# Shaping a minibinder against a Glycomyces DinB family protein

A phenylalanine flanked by arginines marks the binding site on this DinB family protein from Glycomyces, offering a greasy ring amid positive charge. The binder is a helical protein of 94 residues. All structures and binding effects described here are model predictions, not experimental findings.

Target sequence: MTADSSEPTDDDIVAGLAAAPAEAWERLIELANHLTDADMEVEWSTGQGTPDEPLHFPYPNYSPAIGAIHHQLYEVDAVTSFNWPAWFQENPQYRDPAAIAAAGPAFAARVATVVIRRERFSEGSLQKAMETGVLAAILERLTRWYTVEREQ

Starting binder: QADRDFLRRLLRQLEEAVRDPDEEASREAARAVRIVAAFLDGIGESDGPYNRMPPEEKRDIKALLKQAEDSDDPEYWEDAVRIIEMLLAAIDEQ

Modelled complex:
């Protein structure tokens, strides 16, 4: 089995996480620690169905707190560039919060990449990650790495 | 307009497959996904919203469609459904 030679390794991903500014990490952790049940609500928009405002395909409206977490996951380099569509097909355990908790921080970053980048093309993917505990597992795993593990 | 009607027909075909997945639905989904992929290849250099996407996002879409074509799991066909919906929304914004 060979990865594409241009694809990042797990060590490359961890190096990116480690190189990210401390301020970006502190912001991500602060956002994660202050999420409320209201922040987890998602409202879907479909239009009014009138001649002046015809129906459109549904799209989700995420809270400002979730939008900020989305942004901060990019800022800490957890959301990166690799062939994530092939990756999640080969790694179905990405959907399991327990698997995320048990794996290394690179796995959590790869799952964050799937959830965040898939949402761009398959809206609702982030909501599913929120509802199933996958997002919480990602945030907890990355927080544990940053606060406890990164210099060990 | 013609692209909108075309994409809506593909969308309906994929949605039907997702609702009642079986061996025939898998073959129909793969066919519809291949057609969407060919449609995206055929758009050319038009100044449309797909062609304005960053190259890496276009690659992601193509990879998602490839996975949807190759899969018997309706979850991956749903990615193709959402991609068609995105394209339709972009057409409607023009």
């Amino acid at each position: 089995m060979t990865a594409d030679s241009s694809e990042p390794t797990d060590d490359d991903i961890v190096a990116g996480l480690a190189a990210a500014p401390a301020e970006a990490w502190e912001r991500l952790i602060e956002l994660a620690n202050h999420l409320t049940d209201a922040d987890m609500e998602v409202e879907w928009s479909t239009g009014q169905g009138t001649p002046d405002e015809p129906l459109h395909f549904p799209y989700p409206n995420y809270s400002p707190a979730i939008g900020a977490i989305h942004h901060q996951l990019y800022e800490v380099d957890a959301v990166t560039s690799f062939n994530w569509p092939a990756w999640f097909q080969e790694n179905p355990q990405y959907r399991d919060p327990a698997a995320i908790a048990a794996a290394g921080p690179a796995f959590a970053a790869r799952v964050a990449t799937v959830v965040i980048r898939r949402e761009r093309f398959s809206e609702g993917s982030l909501q599913k990650a929120m509802e199933t505990g996958v997002l919480a597992a990602i945030l907890e795993r990355l927080t544990r790495w940053y606060t406890v593990e990164r210099e060990q | 307009q013609a692209d909108r009607d075309f994409l809506r027909r593909l969308l309906r075909q994929l949605e039907e497959a997702v609702r009642d997945p079986d061996e025939e639905a898998s073959r129909e989904a793969a066919r519809a996904v291949r057609i969407v992929a060919a449609f995206l290849d055929g758009i050319g250099e038009s100044d449309g919203p797909y062609n304005r996407m960053p190259p890496e996002e276009k690659r992601d879409i193509k990879a998602l469609l490839k996975q949807a074509e190759d899969s018997d799991d309706p979850e991956y066909w749903e990615d193709a459904v959402r991609i068609i919906e995105m394209l339709l929304a972009a057409i409607d914004e023009q």

Binder helices 3 and 4 surround that ring, the target's Phe121, and reach a neighbouring patch formed by Trp84, Pro85 and Phe88. Each design mutates the parent sequence, the best so far, and is compared with it.

## The Phe57 edge and the charged rim

L88G leaves predicted binding essentially unchanged. The binder's Leu88, in helix 4, rests against the target's Phe57. Glycine gives up that contact, which therefore seems dispensable. The parent sequence stays.

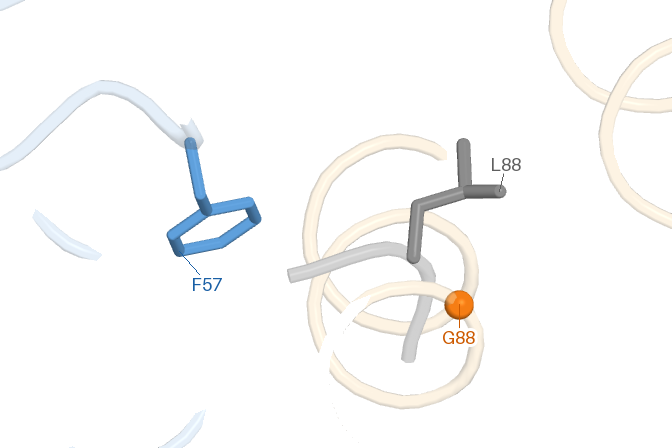
L88G beside Phe57, with the old side chain gray, the new one orange and target residues blue. Each close-up shows one of several predicted models, with close polar atoms joined by dashes; the description keeps to bonds found in a majority of the models.

Combining E56L with L88M weakens predicted binding. In the parent, Glu56 of helix 3 only grazes the target's Arg117, while Leu88 meets Phe57. The mutant cannot be placed reliably, so contacts offer no explanation, and both mutations are dropped.

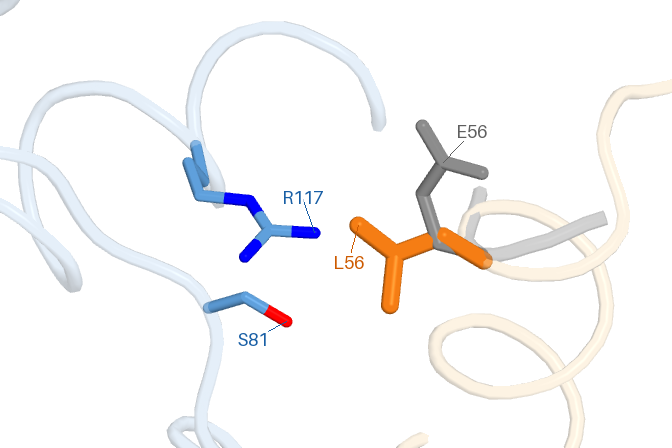
E56L near the target's Ser81 and Arg117.

With E57Q and E75Q, predicted binding is far weaker. The binder's Glu57 (helix 3) forms a salt bridge with the target's Arg120, and Glu75 (helix 4) pairs with Arg95 and Arg118. Glutamine keeps their shape without their charge. No dependable complex emerges, but lost attraction is a plausible reason for the pair's rejection.

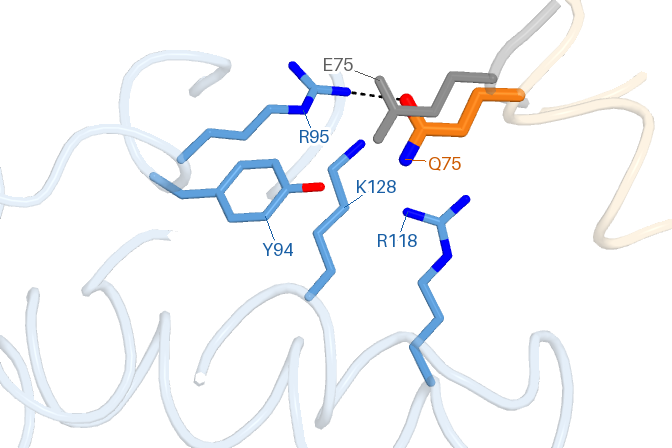
E75Q among the target's Tyr94, Arg95, Arg118 and Lys128.

## Around Phe121 and the Trp84 patch

E57P with I61M makes predicted binding much weaker. Both original helix 3 residues lie against the target's Phe121. Proline removes the charge facing Arg120 and may distort the helix, while methionine replaces a branched side chain with a flexible one. The binding mode becomes uncertain, and neither mutation is kept.

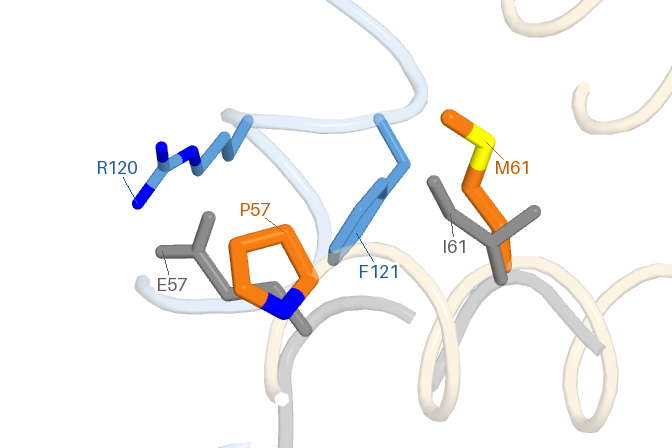
E57P and I61M beside the target's Arg120 and Phe121.

R82K strengthens predicted binding and gives the new parent sequence. Lysine in helix 4 sits against the target's Ser122, as arginine did. It keeps the positive charge with a smaller end group, though the contacts do not explain the gain.

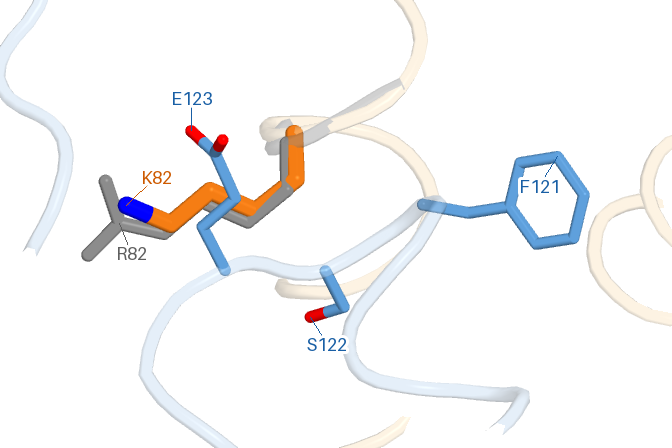
R82K near the target's Phe121, Ser122 and Glu123.

Predicted binding is weaker after L64Y, which is discarded. Leu64 of helix 3 nestles among the target's Trp84, Pro85, Phe88 and Phe121. Tyrosine keeps these partners and hydrogen-bonds to Arg118, but the binder's Glu57 leaves Phe121 and its Asp73 loses a salt bridge with Arg95. The larger ring may displace neighbouring contacts.

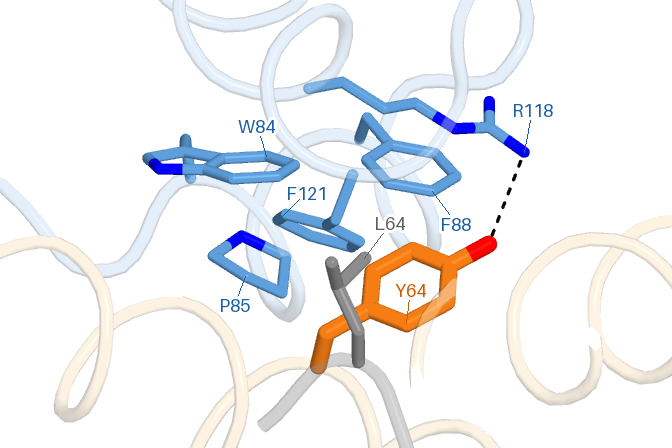
L64Y among the target's Trp84, Pro85, Phe88, Arg118 and Phe121.

A63N and Q67V together yield stronger predicted binding, and both are carried forward. In helix 3, Asn63 retains alanine's contact with the target's Pro85 and adds a hydrogen bond to Asn83. Val67 loses glutamine's contact with Ala86 but still covers Pro85 and Gln89, its nonpolar surface suiting the proline ring. Either mutation could be responsible.

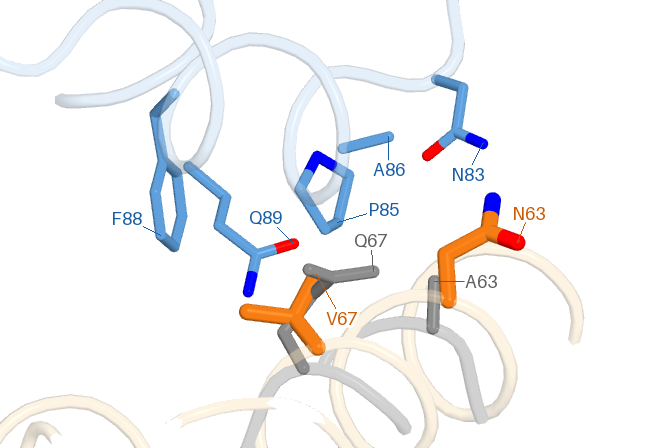
A63N and Q67V near the target's Asn83, Pro85 and Gln89.

## The periphery and the aromatic centre

The pair D70G and E85A gives weaker predicted binding and is set aside. Binder position 70, in helix 3, skims the target's Gln89 before and after. In helix 4, alanine loses Glu85's contact with Phe57. That loss, or a helix loosened by glycine, could account for the result.

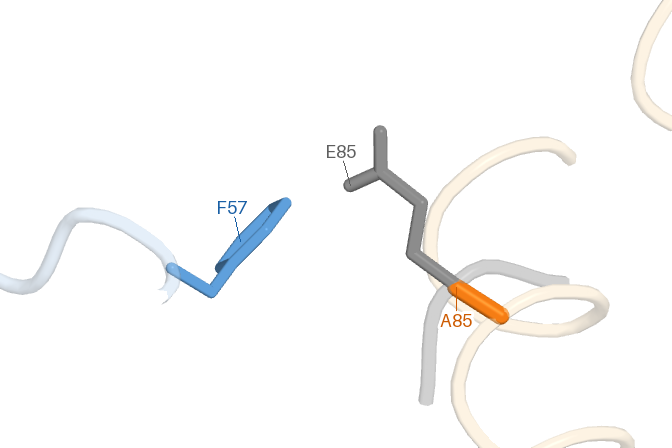
E85A near the target's Phe57.

Predicted binding weakens sharply with E75D and K82V, so the parent stands. Aspartate keeps the charge but appears too short to maintain Glu75's salt bridges with the target's Arg95 and Arg118. Val82 retains lysine's contact with Phe121 but loses Ser122. The two effects cannot be separated.

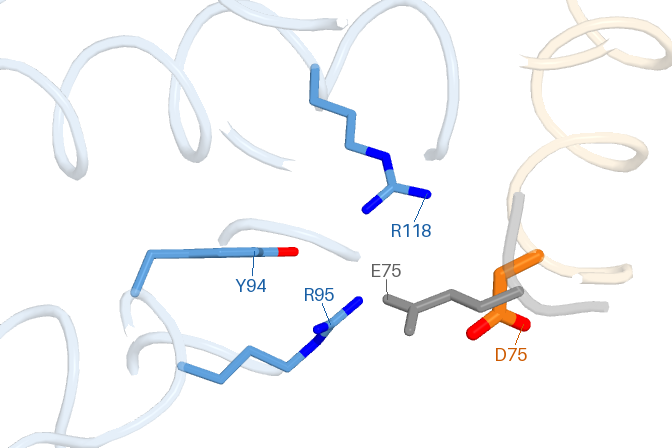
E75D near the target's Tyr94, Arg95 and Arg118.

D5E makes no appreciable difference to predicted binding and is not adopted. Neither acid at this helix 1 position makes lasting contact with the target.

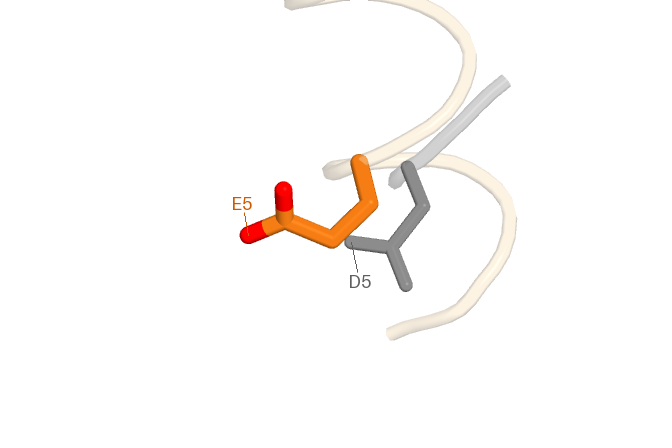
D5E, with no target residue close enough to show.

L64Y, now accompanied by D70Q, results in weaker predicted binding. Tyr64 keeps the target's Trp84, Pro85 and Phe88 but loses Phe121, as does the binder's Glu57. Gln70 gives up a faint contact with Gln89. Both mutations are dropped, and the earlier single mutant suggests that tyrosine bears at least some responsibility.

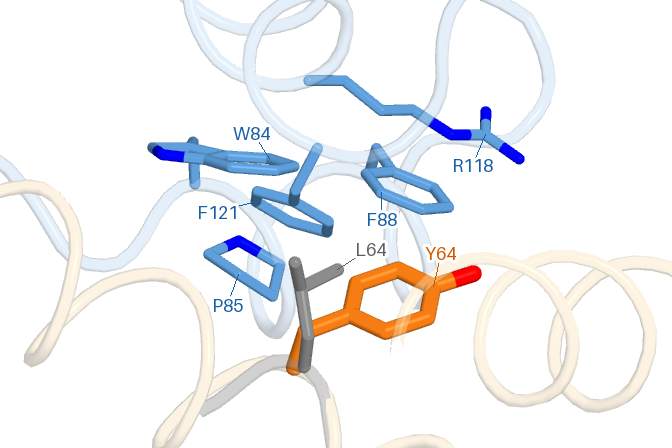
L64Y amid the target's Trp84, Pro85, Phe88 and Phe121.

For V67S with D70W, the model predicts weaker binding, leaving the parent in place. Small, polar serine only brushes the target's Pro85 and Gln89, which valine covered. Tryptophan, despite its bulk, engages Gln89 no more than aspartate did. Reduced packing at binder position 67 is a possible cause.

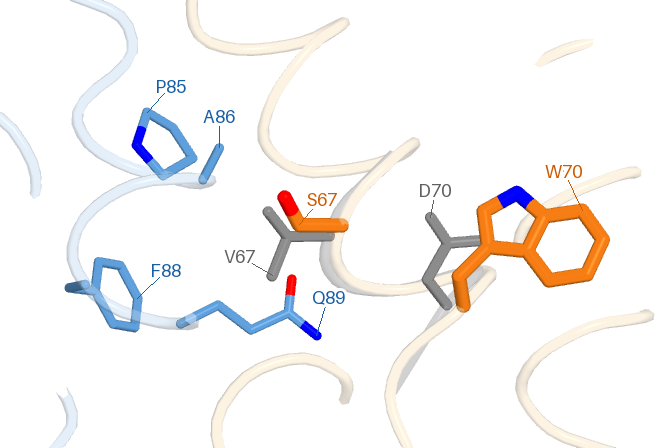
V67S and D70W near the target's Pro85, Phe88 and Gln89.

## Helix 4 and the Arg118 face

Predicted binding holds about level with D79I, which is not retained. The binder's Asp79 forms a salt bridge with the target's Arg118 and a hydrogen bond with Ser122. Isoleucine trades these for packing against Phe121, while the binder's Lys82 pairs with Glu123. The gains may offset the losses.

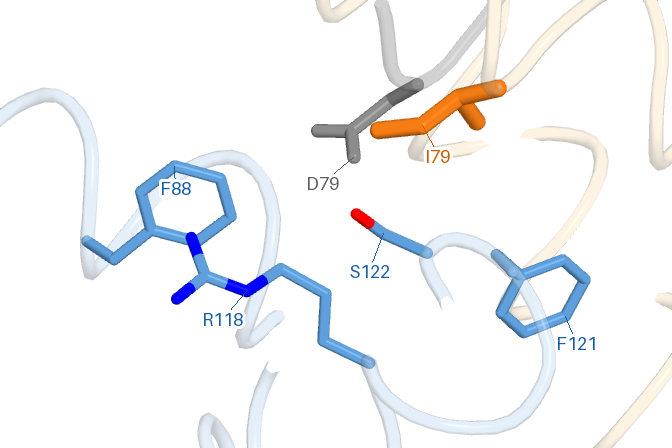
D79I among the target's Phe88, Arg118, Phe121 and Ser122.

Introducing I35E and Y76N makes predicted binding stronger, and this design becomes the parent sequence. Position 35, in helix 2, has no steady target partner either way. Tyr76 leans on the target's Phe88 and hydrogen-bonds to Arg95, whereas the smaller Asn76 bonds to Arg118. The binder's Val67 now reaches Phe88 and Asp73 pairs with Arg95, while Glu75 releases Arg118. This rearrangement may explain the gain, although Glu35 could contribute indirectly.

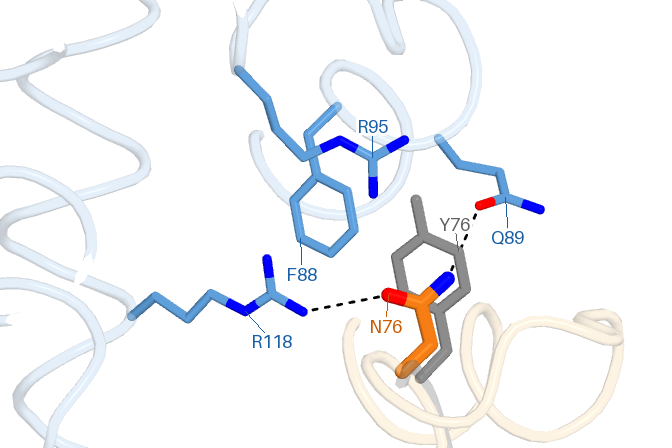
Y76N near the target's Phe88, Arg95 and Arg118.

E75L with K82E weakens predicted binding, and neither is kept. Leucine cannot form Glu75's salt bridges, now with the target's Arg95 and Lys128, and merely grazes Arg118. Glu82 keeps the Ser122 contact and adds Phe121, but places negative charge near Glu123. Either change could be costly.

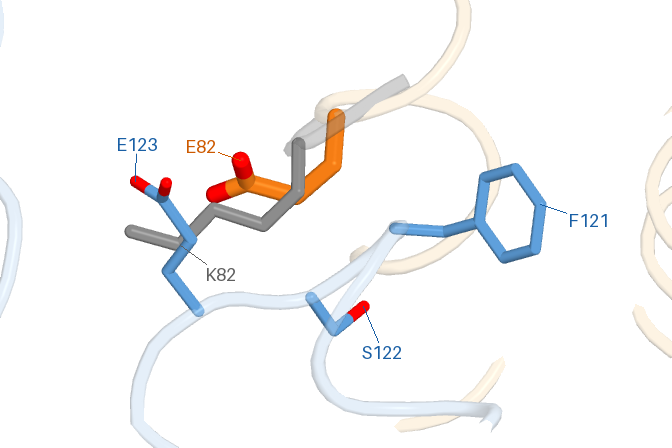
K82E beside the target's Phe121, Ser122 and Glu123.

## What the target asks of a binder

The best design carries I35E, A63N, Q67V, Y76N and R82K. Its interface is modelled with confidence, and its predicted binding is far stronger than that of the starting binder.

Final binder: QADRDFLRRLLRQLEEAVRDPDEEASREAARAVREVAAFLDGIGESDGPYNRMPPEEKRDIKNLLKVAEDSDDPENWEDAVKIIEMLLAAIDEQ

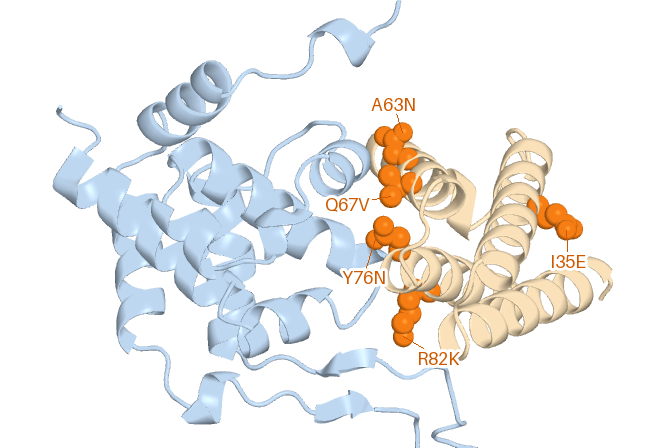
The final complex, with the target pale blue, the binder pale orange and mutated side chains as orange spheres.

The predictions favor a compact, nonpolar centre. The binder's Ile61 and Leu64 cover the target's Phe121, with Leu64 and Val67 extending over Pro85 and Phe88. Short amides at binder positions 63 and 76 supply hydrogen bonds to Asn83 and Arg118, though each arrived alongside another mutation. Lysine is preferred over arginine at 82.

Around this centre, the modelled interface relies on acids. The binder's Glu56 and Asp60 meet Arg117, Glu57 meets Arg120, and Asp73 and Glu75 meet Arg95. Every design replacing Glu57 or Glu75 has weaker predicted binding, although always with a second mutation. Asp79 and Leu88 are more tolerant of change. The predictions argue against tyrosine at 64 and, more tentatively, against proline at 57, serine at 67, and shortening or neutralizing Glu75.